Interviewer: The binder covers a patch of dihydroneopterin aldolase from Vibrionaceae where a short helical stretch meets strands and loops.

The target sequence is: MKICINGICALGQFGHHEWERLISQRLIIDLKLEVKDCLNDELASSVDYMEVSQSVVNFVENNAYNLIETYAVKISKMVMEKFPALSVRIDITKPGAVSIADSVSVSYLCSKGGAR

The starting 75-residue minibinder is: SKEAFRELAKELEENPPKNIAEFKEAMAELYKEAKTSEAKKAFKKIAIQSLRRLIEKGYDSEYSYDLLQSLKKLN

Computed backbone of the complex, before any changes:
């Protein structure tokens, strides 16, 4: 079963230039989680997508990096460690990162058998 | 130094950045010379004014407005 959490808005301090890391900049984060099929209607047997989303926002707000690629790797590993996901695909979008494009995105897949 | 900061600020006023990429590079050069509290306040003011000029010239994306708001919150 796949759970998609789309459009998580988080404020991070990142960028190639030092001045960029002084300000909070918006990131859009999409997650696709592969989880065990839910065979019964029990919350304990399912991934809490509110808790996942809040953990992602908290991670971005409390960690600064030069590259959004670093956020993608670190967040996906944190999600795999904290939640019962078989794999996670993360897409991080920086709106307007290039003047001739609407956005730039990084995509990363983390699974228990290793990152792909 | 104060002199290097003032020279870069003057150059920026005379030759404003033409796009967001040039803006980011120009701000990086200016920030390297913003050593004092006064220079950092001037950096903030210059960055806001330069970005507003780009927005007026058509670089008025959601990103540009978000960046402007973030710069206004800089201490």

What holds them together?

Designer: Binder helices 2, 3 and 4 surround the target's Trp19, with salt bridges to target Glu20 and Arg26 nearby. All structures and binding effects here are computed predictions, not laboratory measurements.

Interviewer: That is our first working design. Binder Phe23 and Phe43 both rest against target Trp19. What happens with F23M and F43Y?

Designer: The mutant is predicted to bind more weakly, and its placement is uncertain. Losing one ring and adding a hydroxyl to the other may disturb the nonpolar pocket.

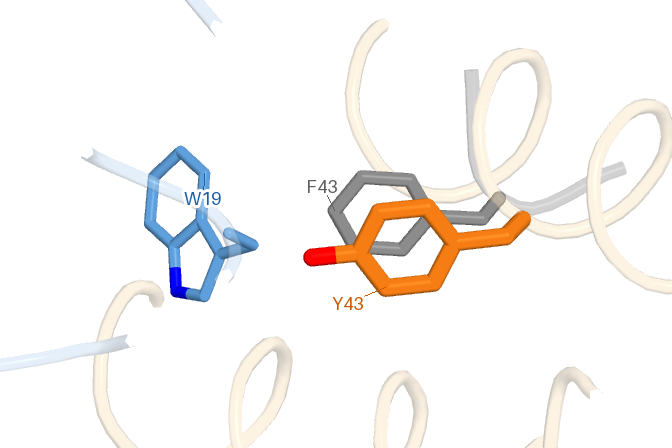
F43Y beside target Trp19, with the old side chain gray, the new one orange and target residues blue. Dashes in these pictures mark polar contacts in a single prediction; the description keeps to bonds found in a majority of the models.

Interviewer: Binder Tyr31 touches target Glu18, Trp19 and Leu22, while binder Leu71 touches that tryptophan. What about Y31K with L71I?

Designer: The modelled interface deteriorates. Both new residues reach the tryptophan, but Lys31 loses the other contacts, suggesting that a slender chain covers this surface less well than a ring.

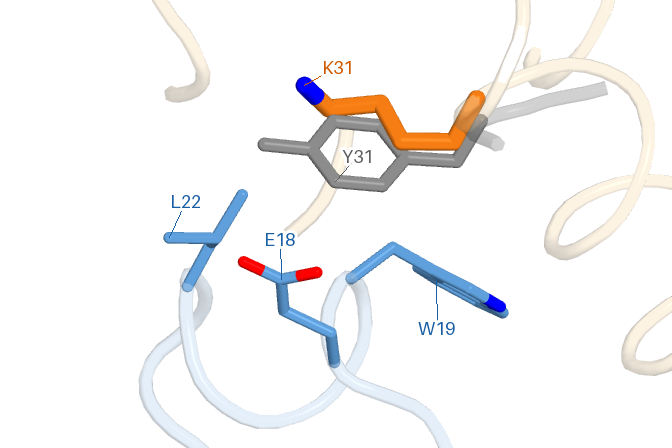
Y31K with target Glu18, Trp19 and Leu22.

Interviewer: And K24N with Y31E? Besides that tyrosine, this replaces binder Lys24, which lies against target Trp19, makes a backbone hydrogen bond to it and pairs with target Glu20.

Designer: The calculation strongly disfavors it and finds no reliable arrangement. Removing a positive charge and adding a negative one probably suits this acidic stretch poorly.

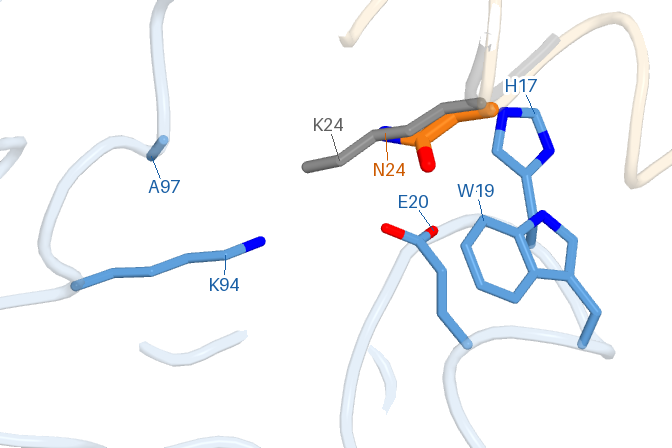
K24N, laid onto the earlier design's pose, with target His17, Trp19, Glu20, Lys94 and Ala97.

Interviewer: Binder Tyr63 covers target Pro95 and Gly96, and binder Leu74 meets target Leu22 and Ile23. How do Y63M and L74Q fare?

Designer: Predicted binding is much weaker, with no dependable pose. Polar glutamine may be a poor partner for two aliphatic side chains, though its effect is not isolated.

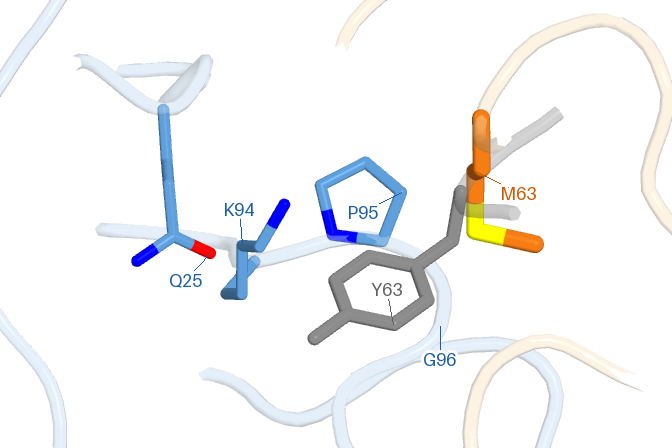
Y63M near target Gln25, Lys94, Pro95 and Gly96.

Interviewer: E62H replaces a salt-bridge partner of target Arg26, and L71E a leucine against target Trp19. What follows?

Designer: Together they are predicted to be highly deleterious. The new contacts are uncertain, but burying a carboxylate beside the tryptophan is likely to be costly.

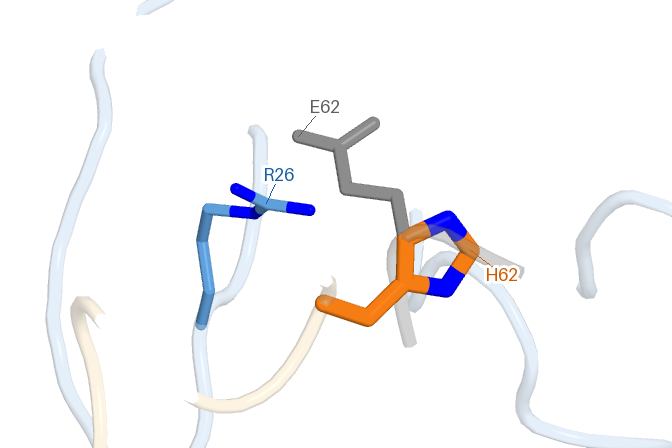
E62H beside target Arg26.

Interviewer: What about K24E and L74Y, at the lysine paired with target Glu20 and the leucine on target Leu22 and Ile23?

Designer: This mutant is heavily disfavored by the calculation, which cannot place it with confidence. Charge reversal could turn attraction into repulsion, and tyrosine may fit the leucine's space badly.

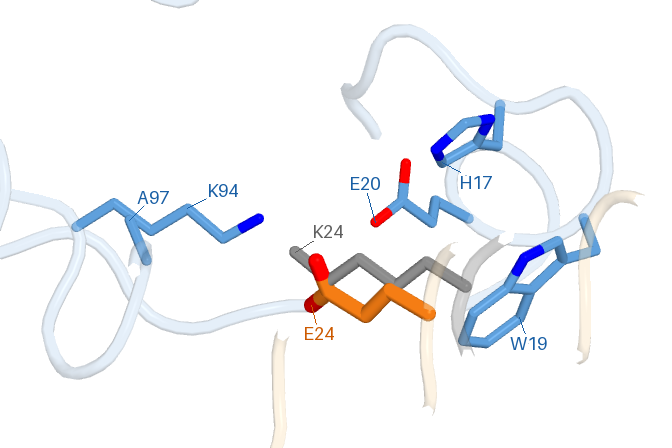
K24E among target His17, Trp19, Glu20, Lys94 and Ala97.

Interviewer: Binder Glu25 hydrogen-bonds to target His17, and binder Asp66 pairs with target Arg26. What do E25H and D66K do?

Designer: They are predicted to weaken binding, and the pose is unresolved. Lysine facing arginine is a plausible cause, as is a disturbed bond to the histidine.

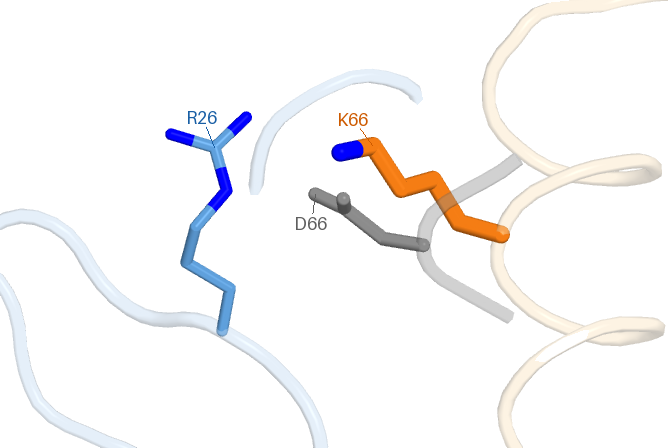
D66K beside target Arg26.

Interviewer: Next come A21D and K24R. Binder Ala21 has no steady contact, while the lysine engages target Trp19 and Glu20.

Designer: The mutant is predicted to bind more tightly and becomes the working design. Asp21 hydrogen-bonds to the side chain and backbone of target Ser99. Arg24 keeps the lysine's contacts and adds a hydrogen bond to the backbone of target Ala97. Together they appear to anchor helix 2 to this loop.

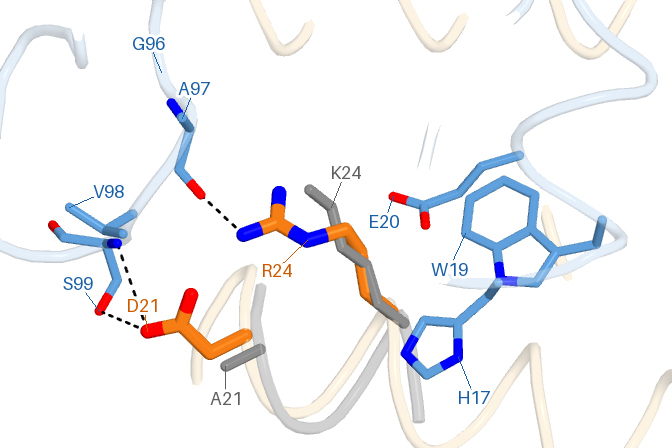
K24R and A21D with target residues including Trp19, Glu20, Ala97 and Ser99.

Interviewer: How about Y63S with L71H, replacing the ring over target Pro95 and Gly96 and the leucine on target Trp19?

Designer: The modelled interface deteriorates sharply, leaving no trustworthy pose. Histidine may be too polar for the pocket wall.

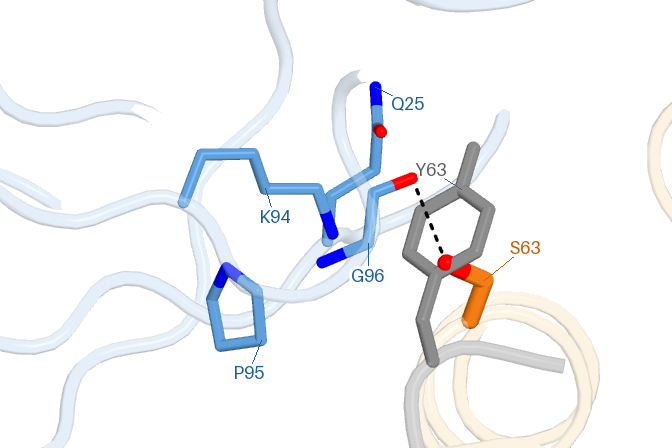
Y63S near target Gln25, Lys94, Pro95 and Gly96.

Interviewer: Y63R replaces the same ring, and E25A the hydrogen-bond partner of target His17. What is the result?

Designer: Much weaker binding is predicted, without a settled geometry. Alanine cannot make that hydrogen bond, and arginine might be repelled by target Lys94.

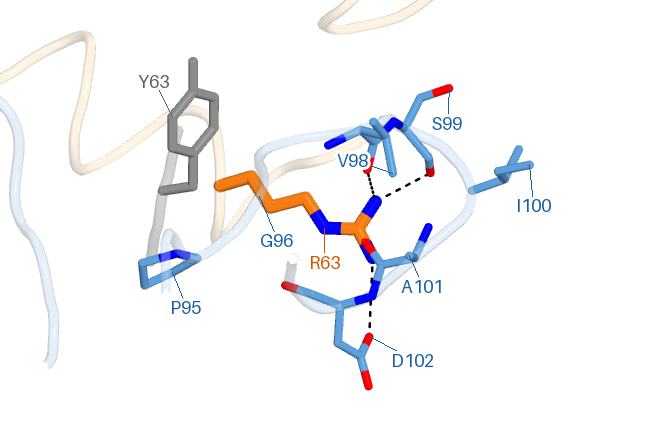
Y63R with target residues including Pro95, Gly96, Val98 and Ser99.

Interviewer: Binder Arg24 now engages target Trp19, Glu20 and Ala97, and binder Phe43 touches the tryptophan. What of R24K with F43T?

Designer: The calculation strongly disfavors them. Lys24 keeps those partners, though it sits near the like-charged target Lys94. Binder Thr43 and Leu71 are out of steady contact with the tryptophan, and binder Asp21 loses part of its hold on target Ser99. A small residue at 43 probably loosens the pocket.

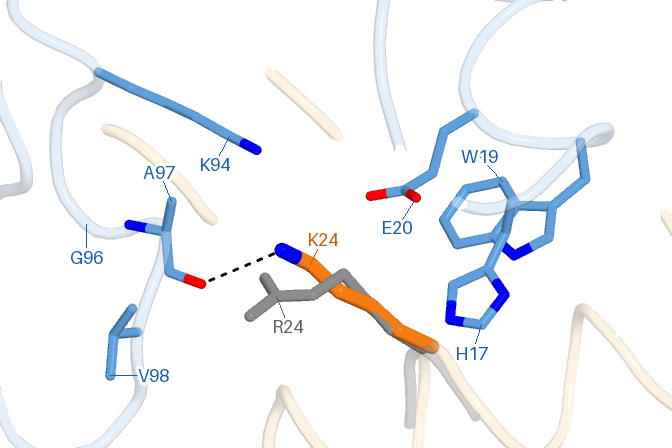
R24K with target residues including Trp19, Glu20, Lys94 and Ala97.

Interviewer: E25D and D66E change the lengths of the acids facing target His17 and Arg26. Does that matter?

Designer: The pair is predicted to be neutral, so the working design stays. Both polar interactions survive, and Glu66 also lies along the arginine. Either length seems able to reach.

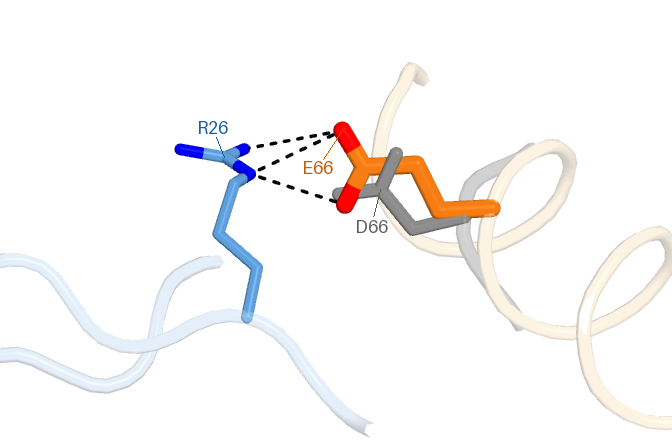
D66E beside target Arg26.

Interviewer: Binder Phe23 touches target Trp19, and binder Ala28 touches target His17. What happens with F23M and A28F?

Designer: They are predicted to be deleterious. Phe28 still meets the histidine, but Met23 has no steady contact, so the pocket likely loses part of its lining.

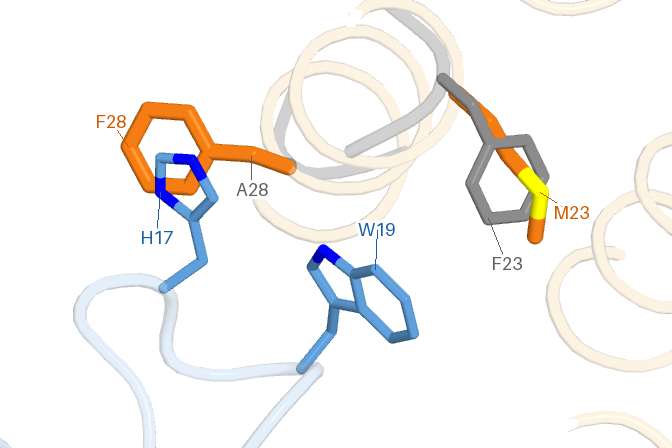
A28F and F23M with target His17 and Trp19.

Interviewer: And Y31F with F43L? The tyrosine spans target Glu18, Trp19 and Leu22, and the phenylalanine meets that tryptophan.

Designer: This mutant is predicted to bind more weakly. Phe31 keeps the tyrosine's partners, whereas Leu43 loses the tryptophan. That points toward position 43, although the missing hydroxyl could contribute.

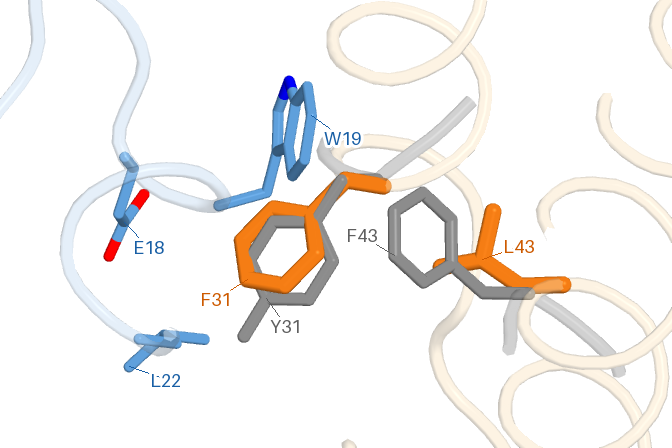
Y31F and F43L with target Glu18, Trp19 and Leu22.

Interviewer: What if Y63S, at the ring on target Pro95 and Gly96, joins D66E, at the acid paired with target Arg26?

Designer: The calculation favors this combination, and both replacements carry forward. Ser63 touches the proline, while Glu66 keeps the salt bridge and adds packing against the arginine. A smaller residue and a longer acid may help helix 4 settle. Each appears earlier with a different partner and no gain, so neither earns sole credit.

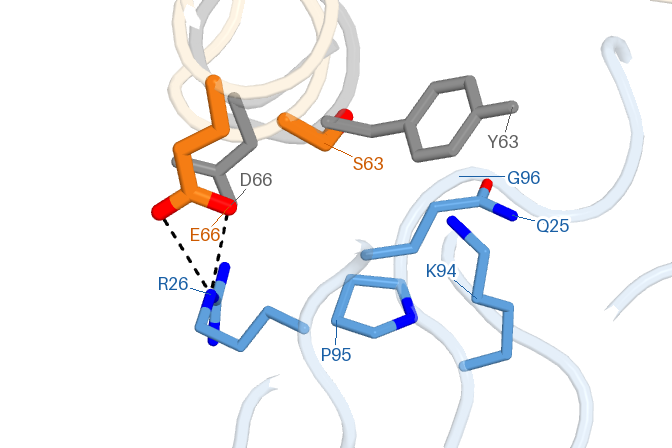
Y63S and D66E with target Gln25, Arg26, Lys94, Pro95 and Gly96.

Interviewer: Now take A28G and F43W, where the alanine touches target His17 and the phenylalanine target Trp19.

Designer: The modelled interface improves, making this the working design. Binder Trp43 lies against the target tryptophan, and Gly28 only grazes it and the histidine. Binder Arg24 trades a hydrogen bond to the backbone of target Gly96 for one to target Gln25, and some packing on target Ser99 disappears. The larger ring may fill the pocket better, with glycine making room.

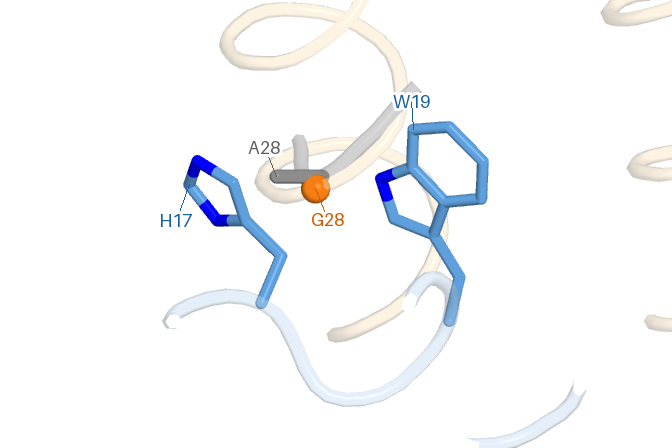
A28G beside target His17 and Trp19.

Interviewer: Binder Met27 rests on target Trp19, and binder Ser63 now just brushes target Pro95 and Gly96. How do M27Y and S63Y fare?

Designer: They are predicted to be very deleterious. Tyr63 regains its earlier contacts, but Tyr27 hardly meets the tryptophan. Flexible methionine probably fits where a rigid ring cannot.

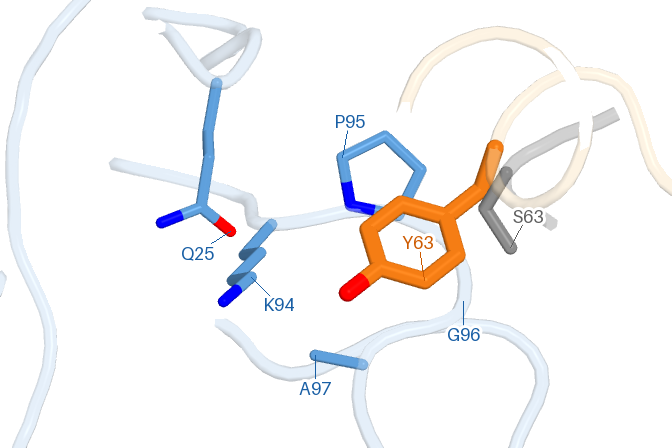
S63Y near target Gln25, Lys94, Pro95, Gly96 and Ala97.

Interviewer: What about R24Q and Y31N? The arginine engages target Trp19, Glu20 and Gln25, and the tyrosine target Glu18, Trp19 and Leu22.

Designer: The modelled interface deteriorates greatly. Both new residues retain only packing against the tryptophan. The lost salt bridge, hydrogen bonds and ring coverage likely explain it.

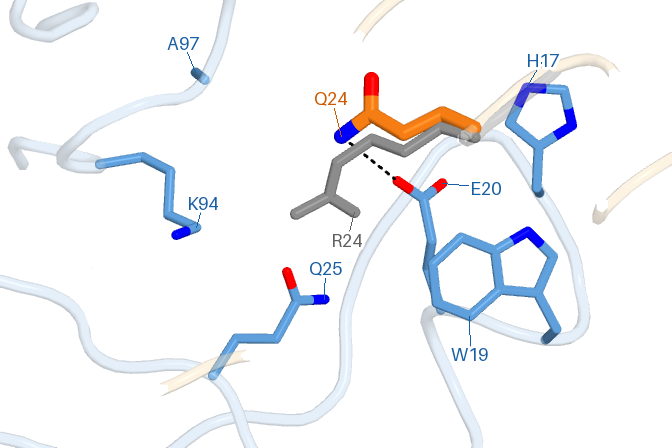
R24Q with target residues including Trp19, Glu20 and Gln25.

Interviewer: And D21Y with R24E, replacing the aspartate bonded to target Ser99 and that same arginine?

Designer: The mutant is predicted to bind far more weakly. Tyr21 finds no steady partner, and Glu24 keeps the tryptophan contacts but puts negative charge near target Glu20. Repulsion and the lost loop anchor probably outweigh a new hydrogen bond from binder Ser63 to the backbone of target Pro95.

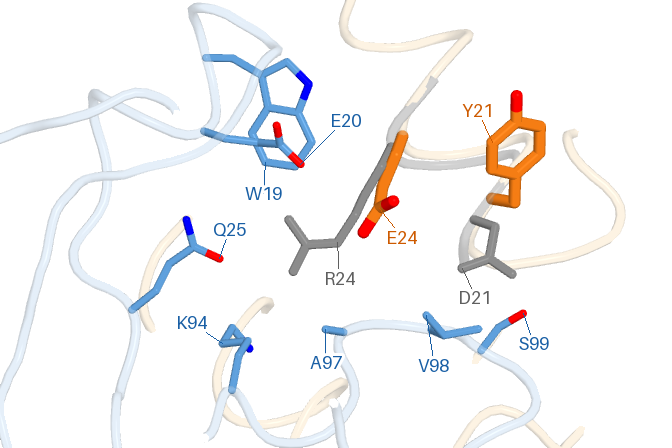
R24E and D21Y with target residues including Trp19, Glu20 and Ser99.

Interviewer: Which design comes out best overall?

Designer: The one carrying A21D, K24R, A28G, F43W, Y63S and D66E. The calculation strongly favors it over the start and is confident of its interface.

Its sequence is: SKEAFRELAKELEENPPKNIDEFREAMGELYKEAKTSEAKKAWKKIAIQSLRRLIEKGYDSESSYELLQSLKKLN

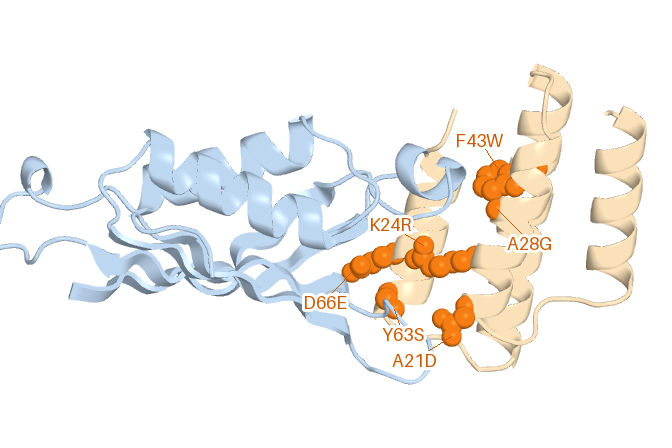
The final complex, with the target pale blue, the binder pale orange and side chains that differ from the start as orange spheres.

Interviewer: So what does this target want from a binder?

Designer: The predictions favor a nonpolar pocket around target Trp19, built from binder aromatics at 23, 31 and 43, methionine at 27 and leucines at 67 and 71. Tryptophan at 43 is favored together with glycine at 28. Binder Leu74 covers target Leu22 and Ile23, and binder Ser70 bonds to the backbone of target Ser24.

Around the rim, they favor arginine at 24 for target Glu20, aspartate at 21 for target Ser99, an acid at 25 for target His17, and glutamate at 66 for target Arg26, alongside serine at 63.

Because the replacements come in pairs, single-position lessons remain inferences. Still, the predictions argue against charged or strongly polar pocket walls, a smaller residue at 43, a ring at 27, and like charges facing target Glu20 or Arg26.